User: I have a target and a starting binder, and I'd like to understand what makes the binder better or worse. The target is a carboxypeptidase-like regulatory domain-containing protein from a Flavobacteriaceae bacterium, possibly just one domain of it.
Target sequence: MKLFTSILMLLIVSFAGAQEKGAIQGTVLDVEANNEPLAFAKIYVKDSKANSSTDLYGTYYMNLEPGTYTLVFGFAGYQKVEVPNIIVKAGEVTTLENTILVALQIPTNLEVSKKSILKETTASLYNN
Starting binder, a nanobody: QVQLQESGGGLVQAGGSLRLSCAASGTDFSISDFGWYRQAPGKEREFVANITSGGSTDYADSVKGRFTISRDNAKNTVYLQMNSLKPEDTAVYYCAVLDMGYDRQGYWGQGTQVTVSS

Backbone model:
Amino acid sequence: MKLFTSILMLLIVSFAGAQEKGAIQGTVLDVEANNEPLAFAKIYVKDSKANSSTDLYGTYYMNLEPGTYTLVFGFAGYQKVEVPNIIVKAGEVTTLENTILVALQIPTNLEVSKKSILKETTASLYNN
Amino acid sequence: QVQLQESGGGLVQAGGSLRLSCAASGTDFSISDFGWYRQAPGKEREFVANITSGGSTDYADSVKGRFTISRDNAKNTVYLQMNSLKPEDTAVYYCAVLDMGYDRQGYWGQGTQVTVSS
């Protein structure tokens, strides 16, 4: 009697604990390389430790619980790109438009002031 | 505050070697990606090498087989070993970081000069 009820409760709990994930996928392009795919770019969920990287074809695929996410795309020496308000639905794959990364400008005689956009570090040194 | 300090540049004859260092602070080094870039006077910045937190590497075609990027997580330092140096490698070399824990657009060091004489 009690064993029968316990088995049923265990089965119900097992089914209720299995939630179907969704996914996000897309491609990252490098404008500095004539919009070729950018391998090893980092994709991470804002305010989370969840992350992924692009493969040799510049593509990524992330399994995520249903919800709304902001993804941040980055590569060392490139400007980060945020893509907000991505809705992930159970059992569905959300495909983003291509994300294009642009390299940060390295200081030259004309570019020294651009460091002030990123940080307020003094950069007058290189002007000589 | 993220800080990158390059060192190890200098004057070297063609065919010689140099090892650049990039000491990083103010970032979670173990999960950060790093790159080396260079810029010669009057030229645009050029990608040199990248290393991910997982240790994957990538190189510009112009330096493949001659340059090696590496990292030492215990010392929070990234290296660029430059062998078989050529006059066209003459440039200011910059370290860059992708810091996943900060809401920033990007970060560069102040650069270190490499001069290769013929």
How does it sit?

Model: Residues are numbered sequentially along each chain, not by an antibody scheme. In the model, the binder lies across target strands around Lys42 and Tyr44 and the loop from Phe75 to Tyr78. In CDR1, the binder's Asp33 forms a salt bridge with target Lys42. In CDR3, Leu98 packs against Lys42, Gly74, Phe75 and Ala76. Framework residues join in: Tyr37 and Trp108 lie along the loop, and Arg45 and Trp108 reach the stretch from Leu104 to Ile106. The structures, and every verdict on whether a swap helps, hurts or leaves binding alone, come from computation, not measurement.

User: Call that design the template. Briefly: S53G, in CDR2, and predicted binding?

Model: It is predicted to impair it. In the template, the Ser53 side chain hydrogen-bonds to target Lys42; Gly53 has no steady contact. The modelled pose shifts, and Tyr37 gains packing on Phe75, but that doesn't rescue the prediction. The likely reason is that glycine has no side chain to offer Lys42. The template stays as it was.

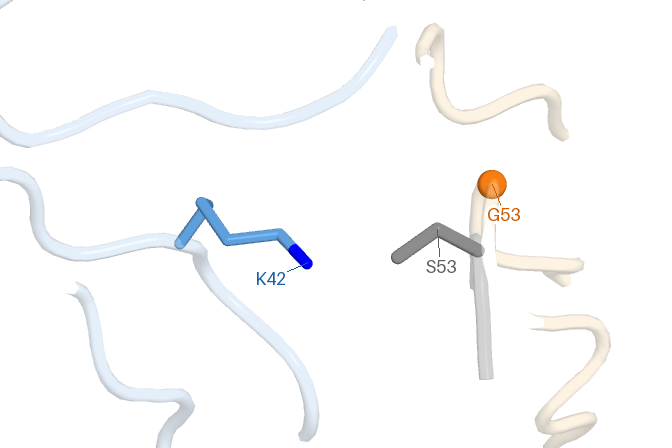
Close-up of S53G, with the old side chain in gray, the new one in orange and target Lys42 in blue. These views use one predicted model apiece and draw its polar contacts as dashes; the text goes by what most predictions agree on, which may be fewer bonds.

User: What would you expect if L98S and R104K, both in CDR3, were applied together and tested against the target?

Model: Expect much weaker binding, according to the prediction. Leu98 packs on Lys42, Gly74, Phe75 and Ala76, while Arg104 only brushes Lys80. For the mutant, the model offers no placement firm enough to read new contacts from. Serine is smaller and more polar than leucine, so it probably suits Phe75 and Ala76 poorly, but the paired swaps can't be separated here. Neither is kept.

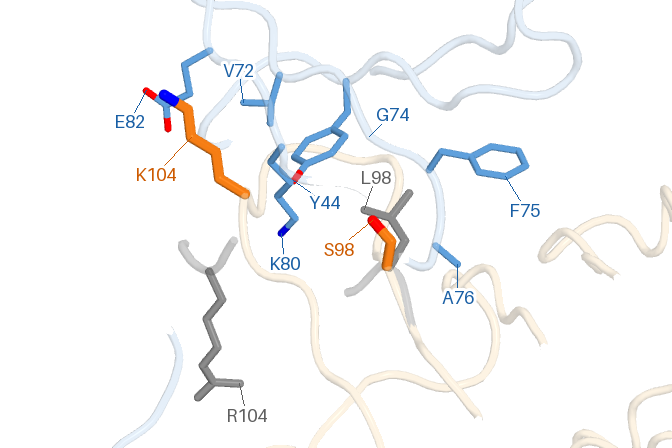
Close-up of L98S and R104K, laid onto the earlier design's pose, with target residues including Tyr44, Phe75, Ala76 and Lys80.

User: Assuming the A96G mutant were built, again in CDR3, would it beat the template at binding the target?

Model: Probably not; it is predicted to fall short. Ala96 lightly touches target Ala76 and Gly77, and Gly96 does the same. What changes is the wider pose: Tyr37 gains packing on Phe75, while Leu98 loses its packing on Ala76. Glycine makes a chain more flexible, which may unsettle the loop, though the contacts don't prove it. Ala96 stays.

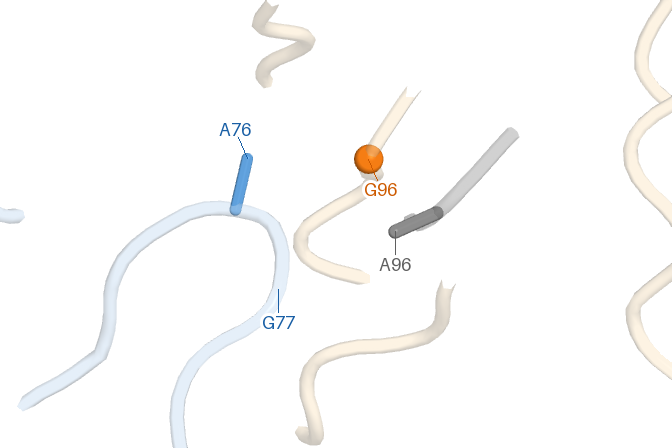
Close-up of A96G beside target residues Ala76 and Gly77.

User: Is the predicted binding lower or higher after L98D?

Model: Lower, and by a wide margin. This time position 98 changes alone. Leucine's packing on Lys42, Gly74, Phe75 and Ala76 gives way to a mutant with no reliably modelled position. An acid might be attracted to Lys42, but placing its charge beside Phe75 and Ala76 is probably costly. The template keeps Leu98.

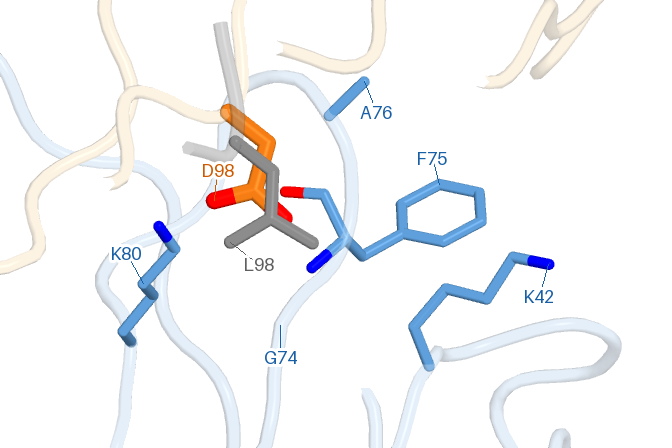
Close-up of L98D, with target residues Lys42, Gly74, Phe75, Ala76 and Lys80.

User: Does L98Q strengthen or weaken the predicted complex? Glutamine is polar but uncharged.

Model: It weakens it, in the prediction. Gln98 still packs on Lys42 and Phe75 but no longer on Gly74 or Ala76. The pose shifts too: Arg45 loses its side-chain hydrogen bond to the backbone of Leu104, Asn50 loses Phe75, and Trp108 trades Gly77 for Ala76. Phe47 gains Phe40. A polar side chain is probably a poorer match than leucine for this largely nonpolar patch. The swap is dropped.

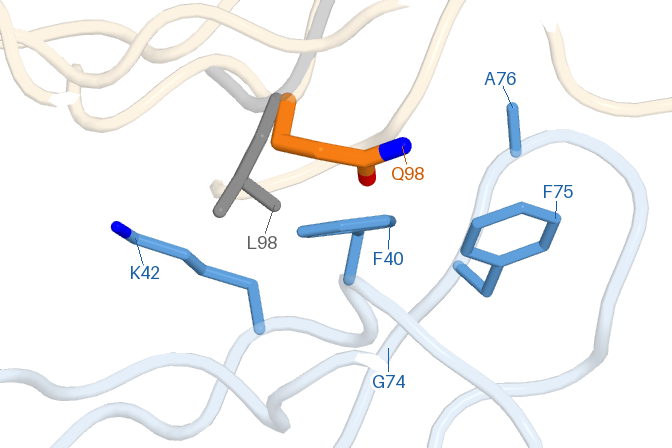
Close-up of L98Q, with the old binder laid onto the new pose, and target residues Phe40, Lys42, Gly74, Phe75 and Ala76.

User: Weaker or stronger: the binder with Y102D and G106S together, both in CDR3?

Model: Stronger, by prediction. Residue 102 has no steady target contact before or after. Gly106 only grazes Leu104 and Leu118, whereas the Ser106 side chain hydrogen-bonds to the backbone of Gly77. The pose shifts, and Thr52 now packs on Phe40. Serine's hydroxyl offers a plausible reason, since glycine has no side chain to make that bond, but the swaps came as a pair and Y102D may contribute. Both join the template.

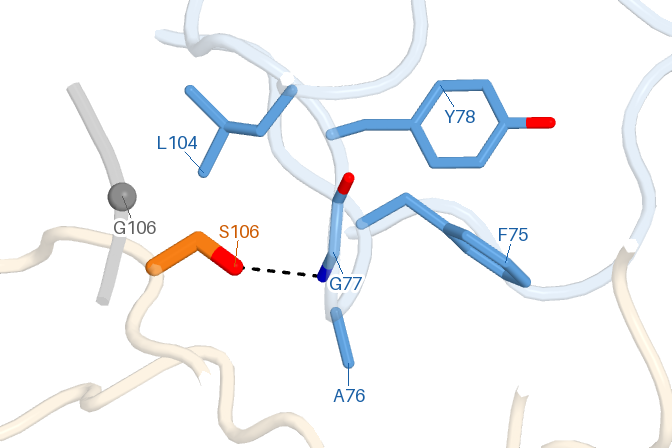
Close-up of G106S, with target residues Phe75, Ala76, Gly77, Tyr78 and Leu104.

User: On this new template, briefly: L98Y and predicted binding?

Model: It is predicted to impair it badly. Yet Tyr98 keeps all of leucine's packing, on Lys42, Gly74, Phe75 and Ala76, and adds Tyr44. Elsewhere, the Asp103 backbone gains a hydrogen bond to Lys80, and Gln105 packs on that lysine. The contacts therefore don't explain the result. Tyrosine's extra bulk may fit poorly, but that is only a guess. Leu98 stays.

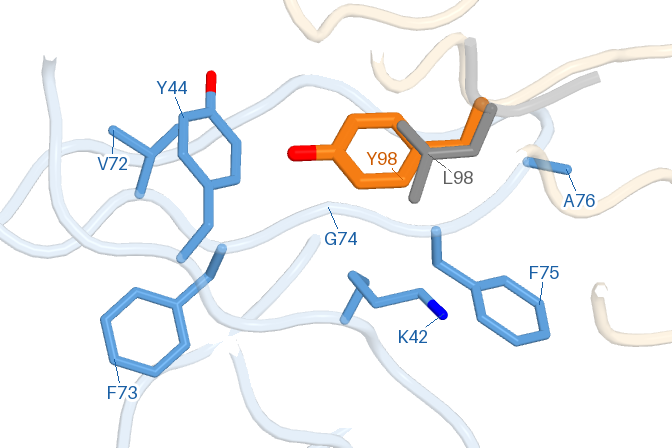
Close-up of L98Y, with target residues including Lys42, Tyr44, Phe75 and Ala76.

User: What would you expect if R104N and S106W, two CDR3 swaps, were applied together and tested?

Model: Expect much weaker binding, as predicted. In the template, Arg104 packs on Tyr44 and its backbone hydrogen-bonds to that residue, while its side chain hydrogen-bonds to the backbone of Ser48. The Ser106 side chain bonds to the backbone of Gly77. The mutant's arrangement is too uncertain to show what replaces these contacts. Tryptophan is far larger than serine and may not fit, but R104N could be equally to blame. Neither swap is carried forward.

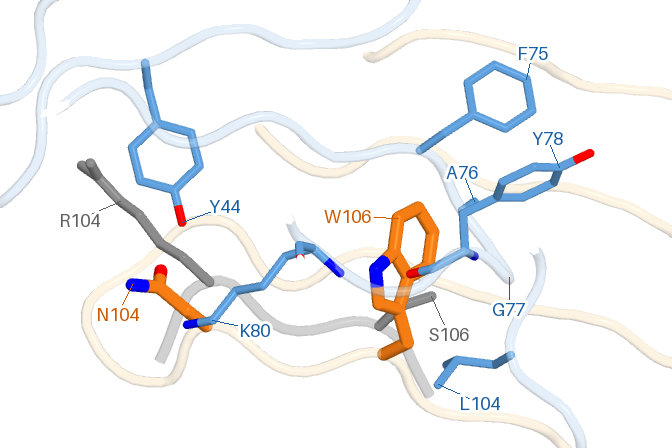
Close-up of S106W and R104N, laid onto the earlier design's pose, with target residues including Tyr44, Ala76, Gly77 and Lys80.

User: Assuming the T52M mutant were built, in CDR2, would it beat the template?

Model: Most likely, yes, on the prediction. Thr52 packs on Phe40; Met52 packs on both Phe40 and Phe75. Other residues rearrange: Phe47 and Asn50 lose Phe75, and Ser56 loses Phe40. In return, the Arg45 side chain hydrogen-bonds to the backbone of Gly77, the Asp103 backbone bonds to Lys80, and Gln105 packs on Lys80. Methionine is longer and more oily than threonine, which probably suits two phenylalanines. T52M joins Y102D and G106S in the template.

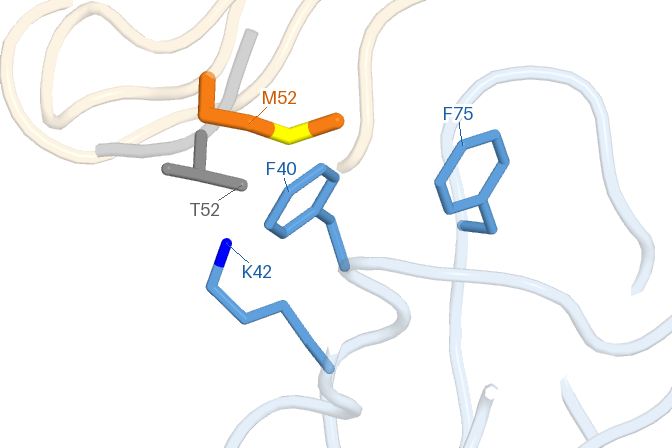
Close-up of T52M, with target residues Phe40, Lys42 and Phe75.

User: Is predicted binding lower or higher after Y107I, near the end of CDR3?

Model: Lower. Direct contact hardly differs, since Tyr107 and Ile107 both just graze Leu104. The losses are elsewhere: Arg45 gives up its side-chain hydrogen bond to the backbone of Gly77 and its packing on Ala103, and the Asp103 backbone loses its bond to Lys80. Isoleucine lacks tyrosine's aromatic ring, so it may support the neighboring residues less well. Tyr107 remains.

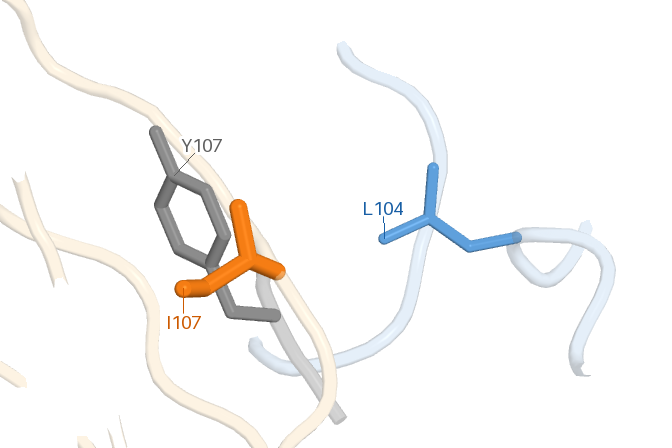
Close-up of Y107I beside target Leu104.

User: Does L98H strengthen or weaken the predicted complex?

Model: It weakens it greatly. Leu98 again starts out packed on Lys42, Gly74, Phe75 and Ala76, and the model can't settle where the mutant sits. Histidine has a ring, but a polar one, so it is probably a poor stand-in for leucine against Phe75 and Ala76. The template is unchanged.

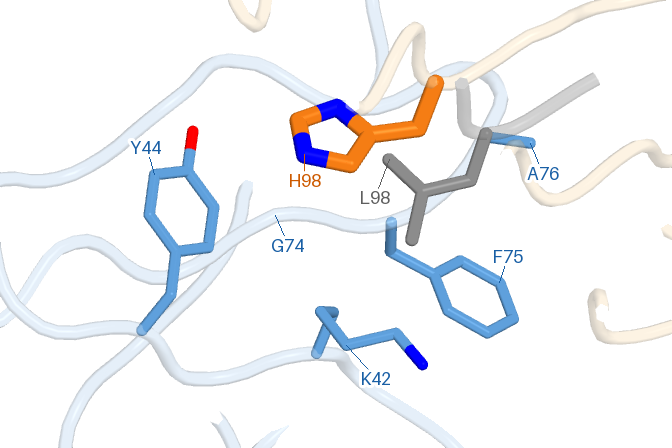
Close-up of L98H, with target residues Lys42, Tyr44, Gly74, Phe75 and Ala76.

User: Weaker or stronger: the binder with L98V? Valine is at least oily.

Model: Much weaker, by prediction. The contacts at stake are the same four, and the mutant's own contacts can't be read with confidence. Valine is nonpolar but shorter than leucine, so oiliness alone doesn't seem to be enough; reach probably matters too. Leu98 is retained.

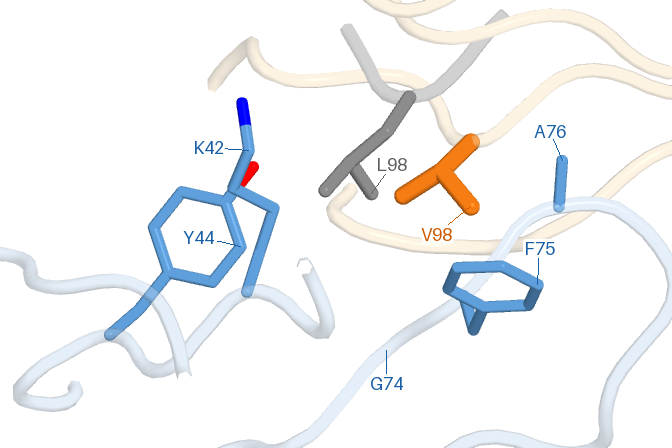
Close-up of L98V, with target residues Lys42, Tyr44, Gly74, Phe75 and Ala76.

User: Briefly: D33M in CDR1 with V97I in CDR3, and predicted binding?

Model: The pair is predicted to impair it severely. Asp33 holds the salt bridge to Lys42, while Val97 only skims Ala76. The mutant has no dependable modelled pose. Methionine carries no charge and can't form that salt bridge, which probably hurts, although V97I isn't ruled out as a contributor. Both swaps are set aside.

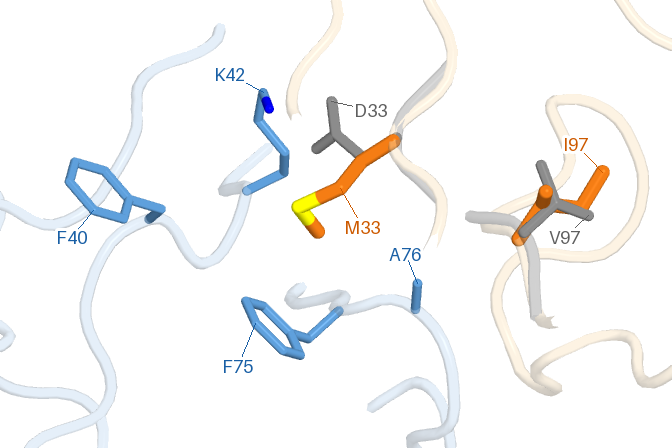
Close-up of D33M and V97I, laid onto the earlier design's pose, with target residues Phe40, Lys42, Phe75 and Ala76.

User: What would you expect if D33I and D103R were applied together and tested?

Model: Expect far weaker binding, by prediction. Asp33 pairs with Lys42, and the Asp103 backbone hydrogen-bonds to Lys80. No trustworthy arrangement emerges for the mutant. Both swaps remove a negative charge near a target lysine, a likely handicap, but their effects can't be told apart. The template keeps both acids.

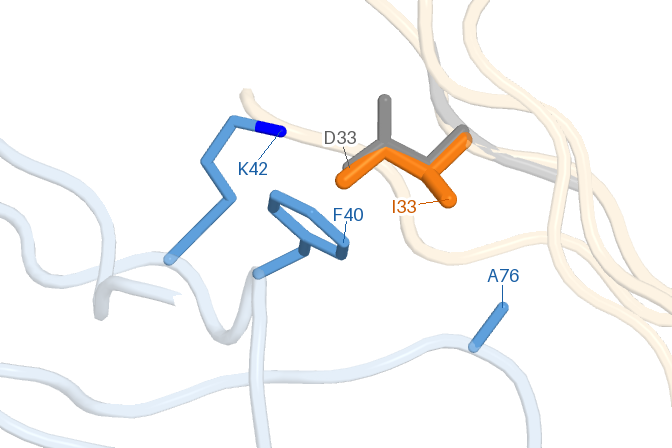
Close-up of D33I, laid onto the earlier design's pose, with target residues Phe40, Lys42 and Ala76.

User: Assuming the D103Y mutant were built, would it beat the template?

Model: Probably not; it is predicted to fall short. The backbone hydrogen bond from residue 103 to Lys80 is replaced by a glancing touch. Met52 also loses Phe75, although Asp58 gains packing on Phe40 and Ser106 on Gly77. Tyrosine is bulkier than aspartate and lacks its negative charge, so it probably suits a spot near Lys80 less well. Asp103 stays.

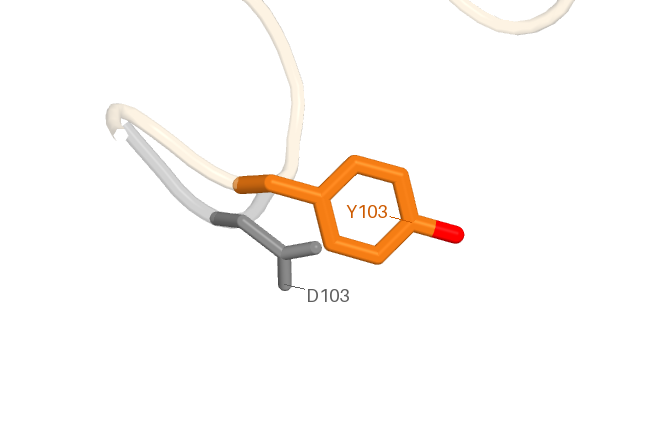
Close-up of D103Y, with the old binder laid onto the new pose and no target residue close enough to be drawn.

User: Is predicted binding lower or higher after L98F with Q105K, both in CDR3?

Model: Much lower. Phe98 keeps all of leucine's packing and adds Tyr44. Lys105, however, only skims Lys80, where Gln105 packs on it. Asp58 gains Phe40, and the Ser106 side chain gains hydrogen bonds to the backbones of Phe75 and Tyr78. Two like-charged lysines probably repel, but the contacts don't account for so large a drop, and L98F may share the blame. Neither swap is adopted.

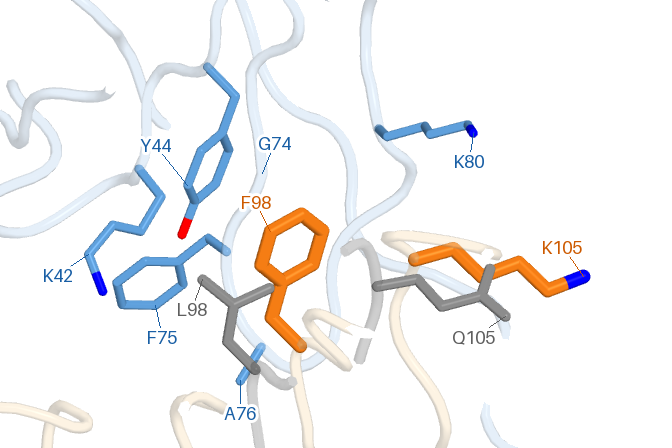
Close-up of L98F and Q105K, with target residues including Lys42, Tyr44, Phe75, Ala76 and Lys80.

User: Does D33N with L98F strengthen or weaken the predicted complex?

Model: It weakens it greatly. Asp33's salt bridge to Lys42 and Leu98's packing are both put at risk, and the model gives no clear view of what follows. Asparagine is close to aspartate in size but uncharged, so it can't keep the salt bridge. That probably matters, though L98F changes at the same time. The template stands.

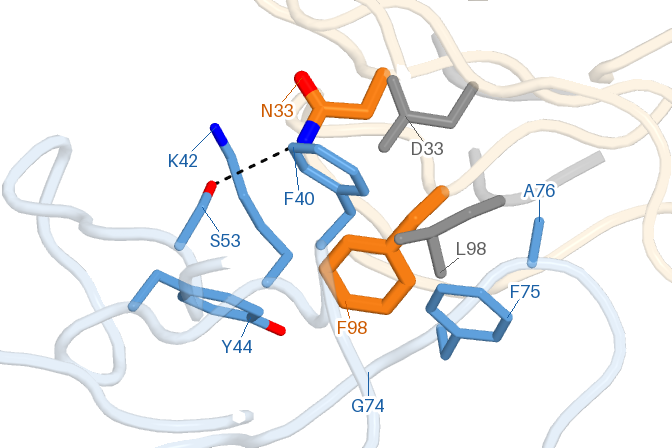
Close-up of L98F and D33N, with target residues including Phe40, Lys42, Tyr44, Phe75 and Ala76.

User: So which design is the overall best?

Model: The template carrying Y102D, G106S and T52M. It is predicted to bind far more strongly than the starting design, with moderate confidence in its modelled interface.
Best design: QVQLQESGGGLVQAGGSLRLSCAASGTDFSISDFGWYRQAPGKEREFVANIMSGGSTDYADSVKGRFTISRDNAKNTVYLQMNSLKPEDTAVYYCAVLDMGDDRQSYWGQGTQVTVSS

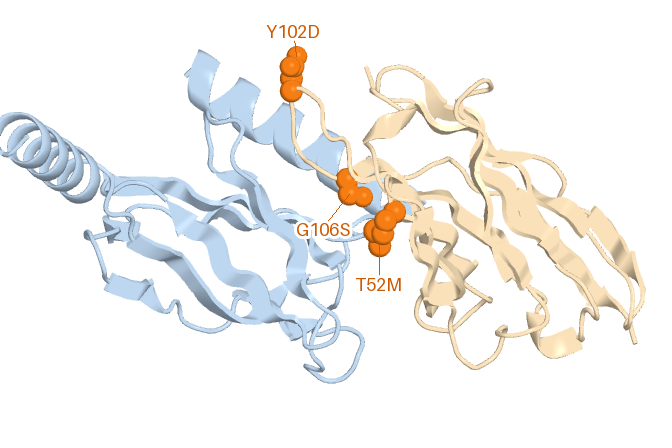
The whole final complex, with the target in pale blue, the binder in pale orange and the side chains that differ from the start as orange spheres.

User: What does this target want from a binder, then?

Model: The predictions favor leucine at position 98, against Lys42, Gly74, Phe75 and Ala76. Asp, Gln, His, Val and Tyr each fall short there on their own, and Ser and Phe do so alongside other swaps. Avoid polar, shorter or bulkier replacements, even when a model shows plenty of contact.

Keep an acid at position 33 for Lys42; every loss of it looks harmful, though always with a second swap. Keep Asp103 near Lys80, and preferably Gln105, since lysine there was tried only with L98F. At position 52, a long, oily methionine suits Phe40 and Phe75. At position 106, a small side chain with a hydroxyl looks useful for the Gly77 backbone, though its gain came with Y102D, and tryptophan's failure came with R104N.

Ser53, Ala96 and Tyr107 are also best left alone. Tyr37, Arg45 and Trp108 line the modelled interface too, but no swap tests them directly.